Nanobody substitutions against the JetD C-terminal domain

An arginine ends the target chain, and the starting nanobody surrounds it with aromatic, polar and acidic side chains. The target is a Wadjet protein JetD C-terminal domain-containing protein from Actinomycetes. Every structure and outcome here is computed, with designs judged on predicted interfaces rather than by measurement.

Target sequence: MKWLAHKDLVYWGDIDTHGFAILNSVRRSFGGARSMLMDRATLLAHEEQWVGEPNPTNEHLEALLPDEASLYTDLVEGVLGSSVRLEQERISYAAVLDATRQCR

Starting nanobody: QVQLAETGGGLVQPGGARTLSCAASESVSSFLAIGWYRQAPGKPRELVAEIVLGGGTDYGDSLKGRFTISRDNAANTVNLQMNNLAPEDTALYYCNANRLVGGFLYIYWGQGTQVTVSS

In silico complex, binder last:
């Protein structure tokens, strides 16, 4: 993984319970790892694109930052609906470019 | 290991011009974005200019027109032409690139080259 040894790492996955589980695992391995486009605003802006997550998890995720953990908890508890999932591929290229600029 | 190497910094008089060059260890056309950021002492780092995959360019506020970014694929460099320089342009200029692979955004920074505009 010689690319991962260099500078900054930002994870971008699905907004669902397993996406946050992956983020948690990444941050345990790389304590400075950030996330992008996995926040509440992104989820709420794409409500028409929500689908069902087939097999959600309810694991304790200890390495999430406060805002990430708050959203994960809401997903687990069904606050926004049962098994809510926003797939990363639903997000436009323009939004991805904007997010990468904000990471710098 | 992606490496970015800046050249072209130095001392320049107000109203002067300077070209910065960023040489990359991998193809400059392969990054999601590659370009220039700057940081003056006591100020946050800010975008100067970048080229995105597909060729589009973007500039920091009020810099378009004075600053021009271009890509030289034969030399494998990304160049920043700076015109009509003023003391406010004094900063450490960094080459920056990023790549998105399998959900992971990798961000690479050069060590920076100093541009100092002084009378």
């Amino acid at each position: 993984m010689k690319w991962l040894a260099h500078k900054d790492l930002v994870y971008w996955g699905d907004i669902d319970t397993h996406g946050f589980a992956i983020l948690n695992s990444v941050r345990r391995s790389f304590g400075g790892a950030r996330s992008m486009l996995m926040d509440r605003a992104t989820l709420l802006a794409h409500e028409e694109q929500w689908v069902g997550e087939p097999n959600p998890t309810n694991e304790h995720l200890e390495a999430l930052l406060p805002d990430e953990a708050s959203l994960y908890t809401d997903l687990v508890e069904g606050v926004l609906g049962s098994s809510v999932r926003l797939e990363q591929e639903r997000i436009s290229y323009a939004a991805v470019l904007d997010a990468t600029r904000q990471c710098r | 290991q992606v490496q970015l190497a800046e050249t072209g910094g130095g001392l320049v008089q107000p109203g002067g011009a300077r070209t910065l060059s960023c040489a990359a260890s991998e193809s400059v056309s392969s990054f999601l974005a590659i370009g220039w950021y700057r940081q003056a002492p006591g100020k946050p780092r800010e975008l100067v200019a970048e080229i995105v995959l597909g060729g589009g360019t973007d500039y920091g506020d009020s810099l378009k027109g004075r600053f021009t970014i271009s890509r030289d694929n034969a030399a494998n460099t990304v160049n920043l032409q700076m015109n009509n320089l003023a003391p406010e342009d004094t900063a450490l200029y960094y080459c920056n690139a990023n790549r998105l692979v399998g959900g992971f955004l990798y961000i690479y920074w050069g060590q920076g080259t100093q541009v100092t505009v002084s009378s």

Numbering runs sequentially along each chain, without an antibody scheme. That last arginine, target R104, meets binder Y37, E50, N96, I107 and W109, while nearby target R101 forms salt bridges with binder E50 and D58. The binder's CDR3 loop runs along a target strand, with binder G103, L105 and I107 making backbone hydrogen bonds to target W12, V10 and D8, respectively. Each step alters the reference, meaning the best design so far, and is compared with it.

1. Q: What does N98Y do in CDR3? A: It scores far below the starting design, which remains the reference. The asparagine only grazes target T100 and R104, whereas tyrosine packs against both. However, binder I107 loses its backbone bond and packing with target D8, and binder Y106 leaves target L9. The bulky ring may dislodge the neighbouring strand pairing.

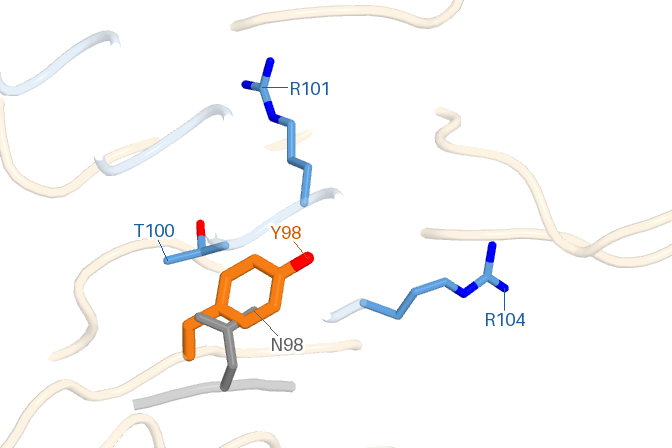
N98Y beside target T100, R101 and R104, with the old side chain gray, the new one orange and target residues blue. Here and below, any dashes link polar atoms that lie close in one sampled model; some don't hold up in repeat predictions, and the text doesn't count them.

2. Q: How do L100W and F104L fare together in CDR3? A: The pair is predicted to be beneficial and enters the reference. Tryptophan keeps the contact with target W12 and reaches M36, plausibly covering more nonpolar surface. Leucine at 104 retains target Y11 and V26 but gives up L9. Binder L32, V52 and L53 also lose contacts with target Y93 or L97. This step cannot divide the credit between the substitutions.

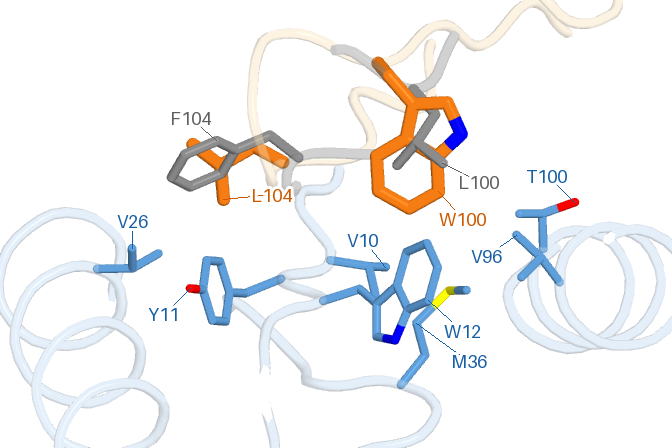
L100W and F104L with target Y11, W12, V26 and M36.

3. Q: What follows from combining L105E and I107L in CDR3? A: The design ranks far worse and is dropped. In the reference, binder L105 packs against target V10 and T100, and binder I107 against target D8, C103 and R104. The variant has no reliable modelled pose. Burying a charge beside valine could be costly, but the effect of I107L cannot be separated out.

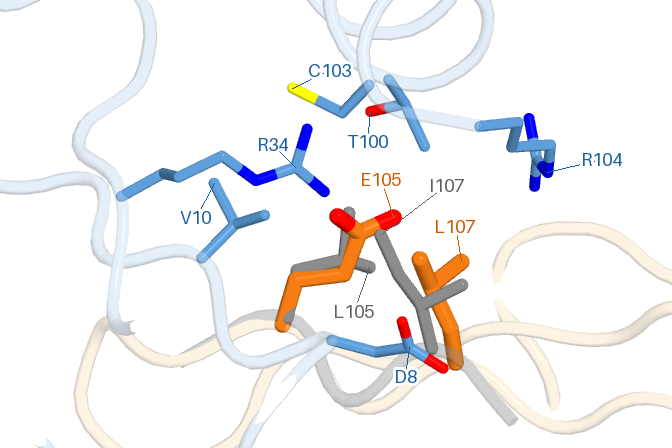
L105E and I107L near target D8, V10, T100, C103 and R104.

4. Q: What about L105R alone? A: It is predicted to be severely damaging, and leucine stays. Again the prediction settles on no dependable arrangement, so there are no new contacts to interpret. The leucine's place against target V10 and T100 probably suits an uncharged side chain.

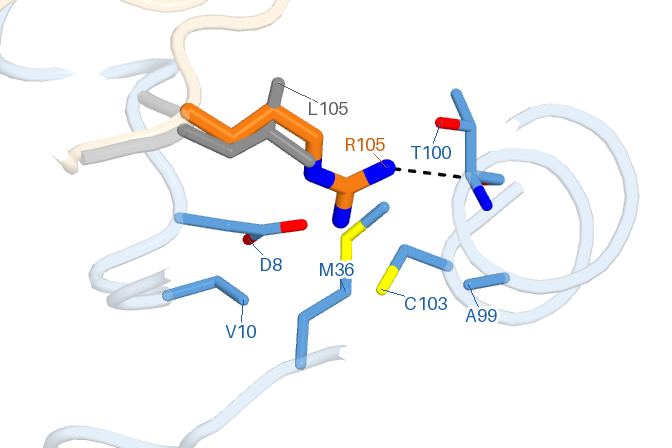
L105R near target V10, M36, T100 and C103.

5. Q: How does Y108D, at the end of CDR3, compare? A: It is expected to reduce affinity sharply and is discarded. Tyrosine packs against target A5 and K7; aspartate trades this for a salt bridge with K7. Binder V52 and L53 regain their contacts with target L97 and Y93, to no net benefit. The ring's broad surface seems worth more here than a charge pair.

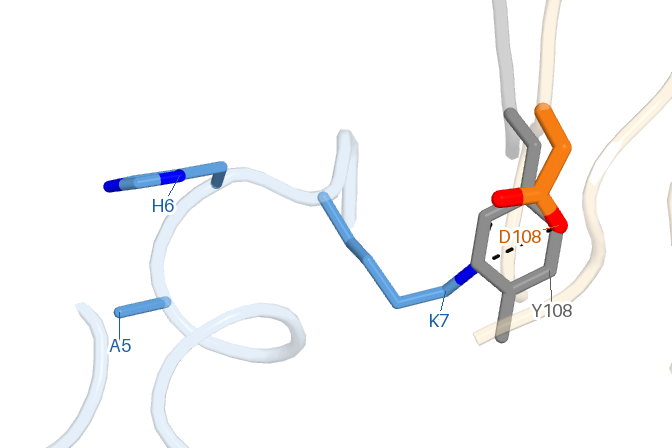
Y108D beside target A5, H6 and K7.

6. Q: What comes of D58A in CDR2 with L105M in CDR3? A: The combination scores below the reference and is set aside. Alanine gives up the salt bridge to target R101 and hardly reaches that residue. Methionine preserves leucine's contacts with target V10 and T100 and adds C103. The missing charge pair is a plausible cause, though neither substitution is tested alone.

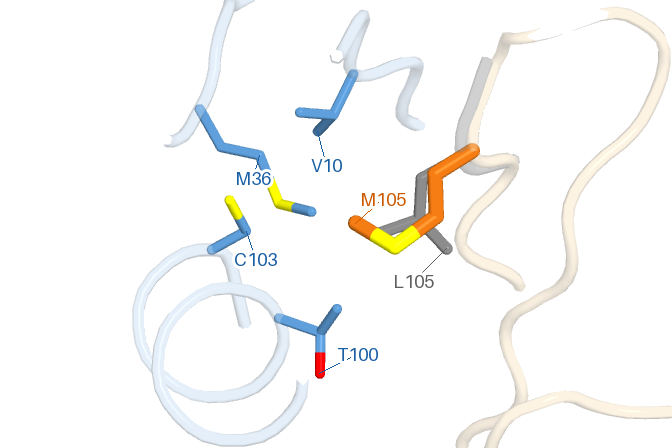
L105M with target V10, M36, T100 and C103.

7. Q: And E50Y in CDR2 with N98S in CDR3? A: This pair is predicted to be strongly deleterious, so neither is kept. Binder E50 bridges target R101 and R104 in the reference, and binder N98 rests against target R104. The variant cannot be placed with confidence. Removing an acid from between the arginines may be responsible, but serine could contribute.

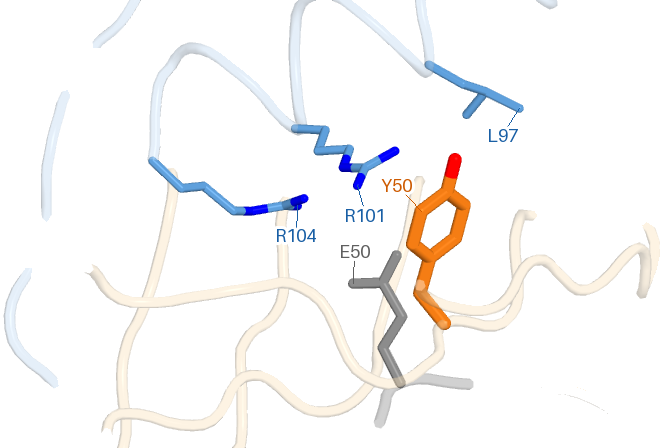
E50Y near target L97, R101 and R104.

8. Q: What happens when CDR3 takes G103S? A: The design ranks better and becomes the reference. Serine keeps glycine's backbone hydrogen bond with target W12 and adds packing against target Y11. A side chain here may both supply contact and make the loop less flexible.

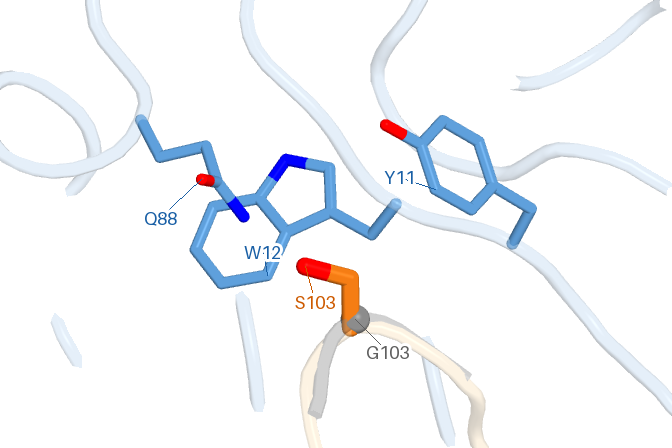
G103S beside target Y11, W12 and Q88.

9. Q: What is the effect of L104F, restoring the original residue? A: It is expected to reduce affinity, so leucine remains. Both residues pack against target Y11 and V26, and phenylalanine also regains target L9, so the contacts do not explain the decline. The result favors leucine in this background and suggests that F104L may have helped in step 2.

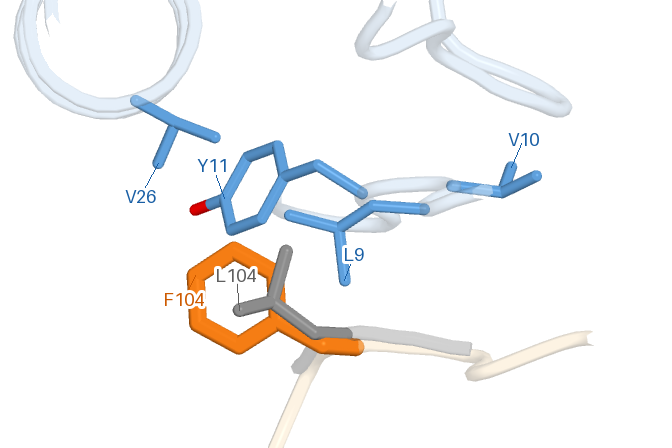
L104F among target L9, V10, Y11 and V26.

10. Q: How do S103G and I107E act together? A: They score far below the reference and are not retained. Glycine loses target Y11. Glutamate forms a salt bridge with target R104 but gives up isoleucine's backbone bond to target D8 and its packing on D8 and C103. The pose shifts: binder L32, Y37 and V52 gain contacts, while binder Q1, V2 and Q3 lose their hold on target L4, A5 and W3. Undoing step 8 probably costs something, and an acid beside target D8 may add repulsion.

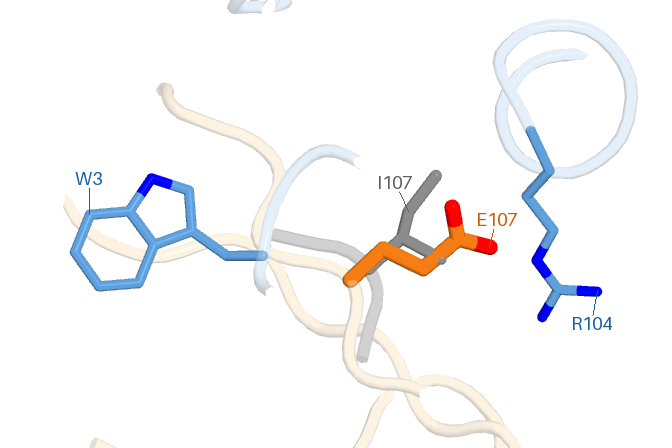
I107E with target W3 and R104, the old binder laid onto the new pose.

11. Q: What does Y108L do? A: It ranks worse, and tyrosine is kept. Leucine still packs against target A5 and K7, and binder L32 picks up target L97, so no lost contact accounts for the result. Taken with step 5, it suggests that a flat ring covers this surface better than either smaller side chain.

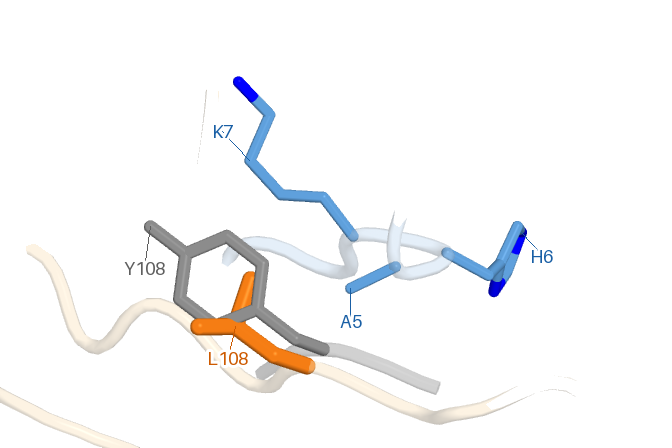
Y108L beside target A5, H6 and K7.

12. Q: How does Y106H fare in CDR3? A: It is predicted to be neutral, leaving the reference unchanged. Histidine packs against target K7 and L9 just as tyrosine does. A smaller, more polar ring apparently does the same job.

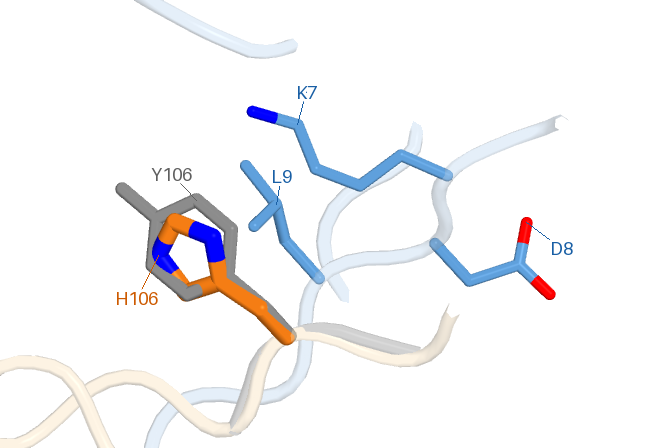
Y106H next to target K7, D8 and L9.

13. Q: What does L105R do now that the reference carries S103? A: It scores far below the reference and is dropped. This time there is a pose: arginine keeps the backbone bond to target V10, packs against V10 and T100, and hydrogen bonds to the backbone of target T100 and C103. Meanwhile binder E50 loses its salt bridge to target R101, binder N96 its hydrogen bond to target R104, and binder Q1 its contact with target L4. Accommodating the long, charged side chain seems to disturb the surrounding interface.

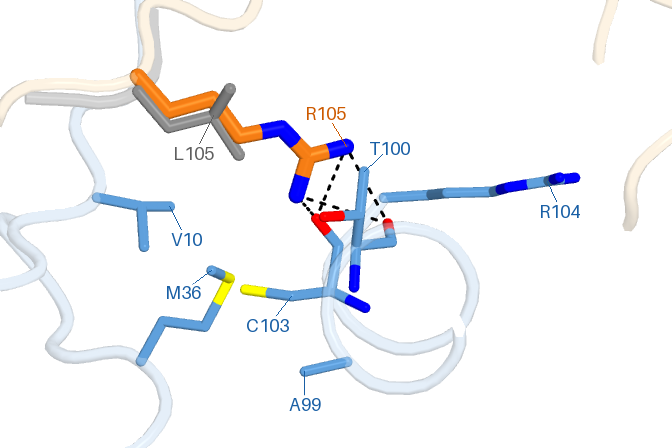
L105R among target V10, T100, C103 and R104.

14. Q: What is the outcome of S103R? A: The substitution is predicted to be tolerated, with no clear gain, so serine stays. Arginine retains the contacts with target Y11 and W12 and adds packing and a hydrogen bond with target Q88. There is evidently room in the model, but the new bond may only offset the cost of ordering a long side chain.

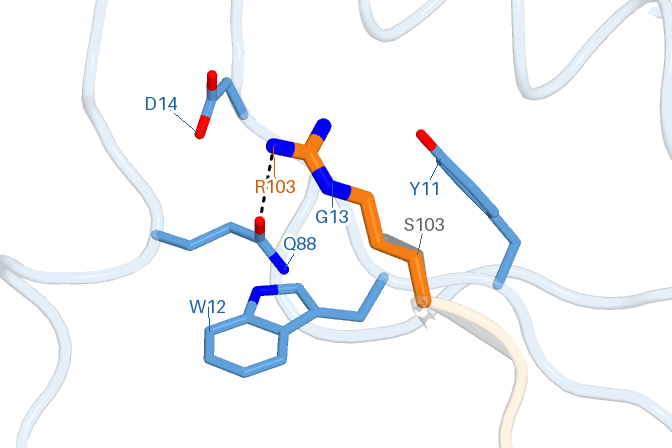
S103R with target Y11, W12 and Q88.

15. Q: What does N98I bring? A: It is expected to enhance affinity and joins the reference. Asparagine by now packs against target R104, and isoleucine covers both R104 and T100. Tyrosine reaches the same residues in step 1, but isoleucine does so with no accompanying loss at target D8. A compact hydrophobic group appears to suit the available space.

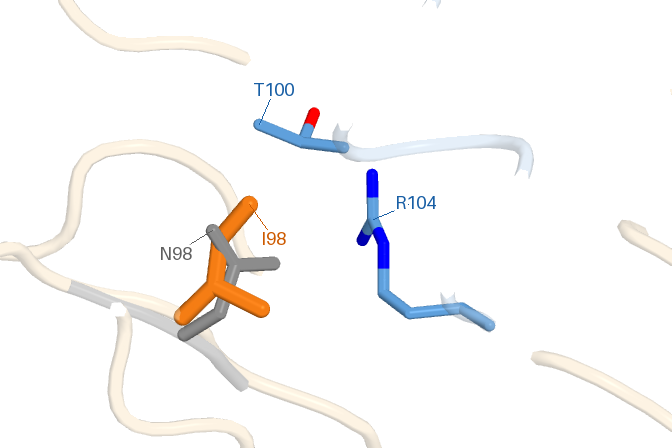
N98I against target T100 and R104.

16. Q: How does A33L in CDR1 compare? A: It is predicted to be deleterious, and alanine remains. Alanine just brushes target R104, while leucine packs against target L97. The new contact does not explain the decline, although crowding near the target helix is one possibility.

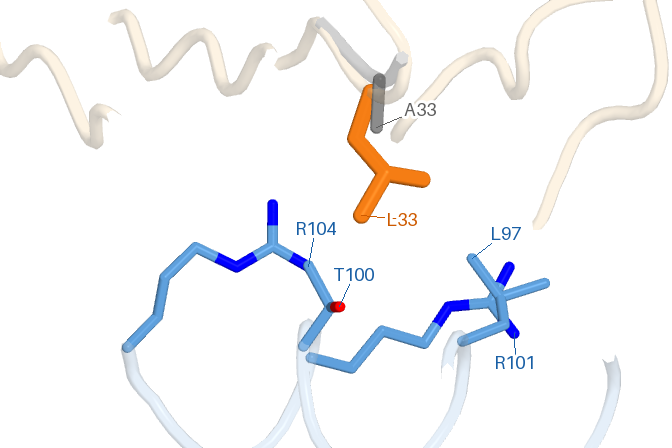
A33L near target L97, T100, R101 and R104.

17. Q: What does L32V do in CDR1? A: It ranks about level with the reference, which keeps leucine. Leucine packs against target L97, whereas the shorter valine has no consistent partner on the target. That contact therefore seems to contribute little.

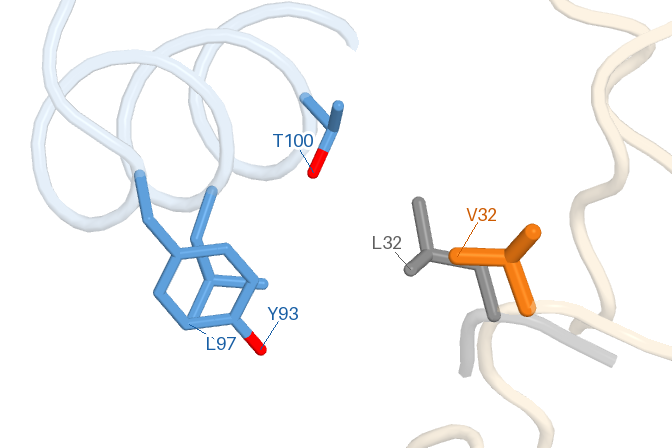
L32V near target Y93, L97 and T100.

The best design overall comes from step 15 and carries N98I, L100W, G103S and F104L. It ranks far better than the start, and its interface is predicted with confidence.

Final nanobody: QVQLAETGGGLVQPGGARTLSCAASESVSSFLAIGWYRQAPGKPRELVAEIVLGGGTDYGDSLKGRFTISRDNAANTVNLQMNNLAPEDTALYYCNAIRWVGSLLYIYWGQGTQVTVSS

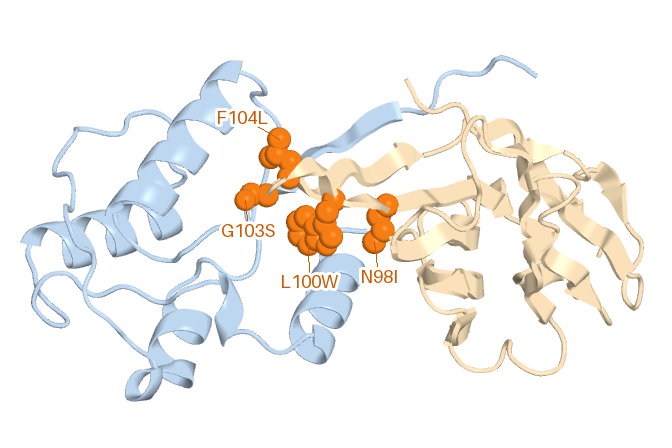
The whole final complex, with the target pale blue, the binder pale orange and side chains that differ from the start, N98I, L100W, G103S and F104L, as orange spheres.

For this target, the predictions favor a CDR3 that pairs its backbone with target D8, V10 and W12 through binder positions 107, 105 and 103. Mostly nonpolar side chains accompany that pairing: binder L105 against target V10 and T100, L104 against target Y11 and V26, and I107 against target C103 and R104. Binder 98 prefers a compact hydrophobic residue, and binder 108 its tyrosine ring. Binder W100 covers target W12 and M36, though it is never tested alone.

Target R101 and R104 appear to want acidic partners, supplied by binder E50 and D58, but that evidence comes from paired substitutions. In the final model, the binder's N-terminus and W109 also make backbone bonds with the target's N-terminal stretch. Binder 103 accepts serine or arginine, 106 tyrosine or histidine, and 32 leucine or valine.

The predictions argue against charge at binder 105, aspartate or leucine at 108, tyrosine at 98, phenylalanine at 104 and leucine at 33, and probably against an acid at 107. Above all, they disfavor new contacts that come at the expense of the backbone pairing or the bonds to the target's arginines.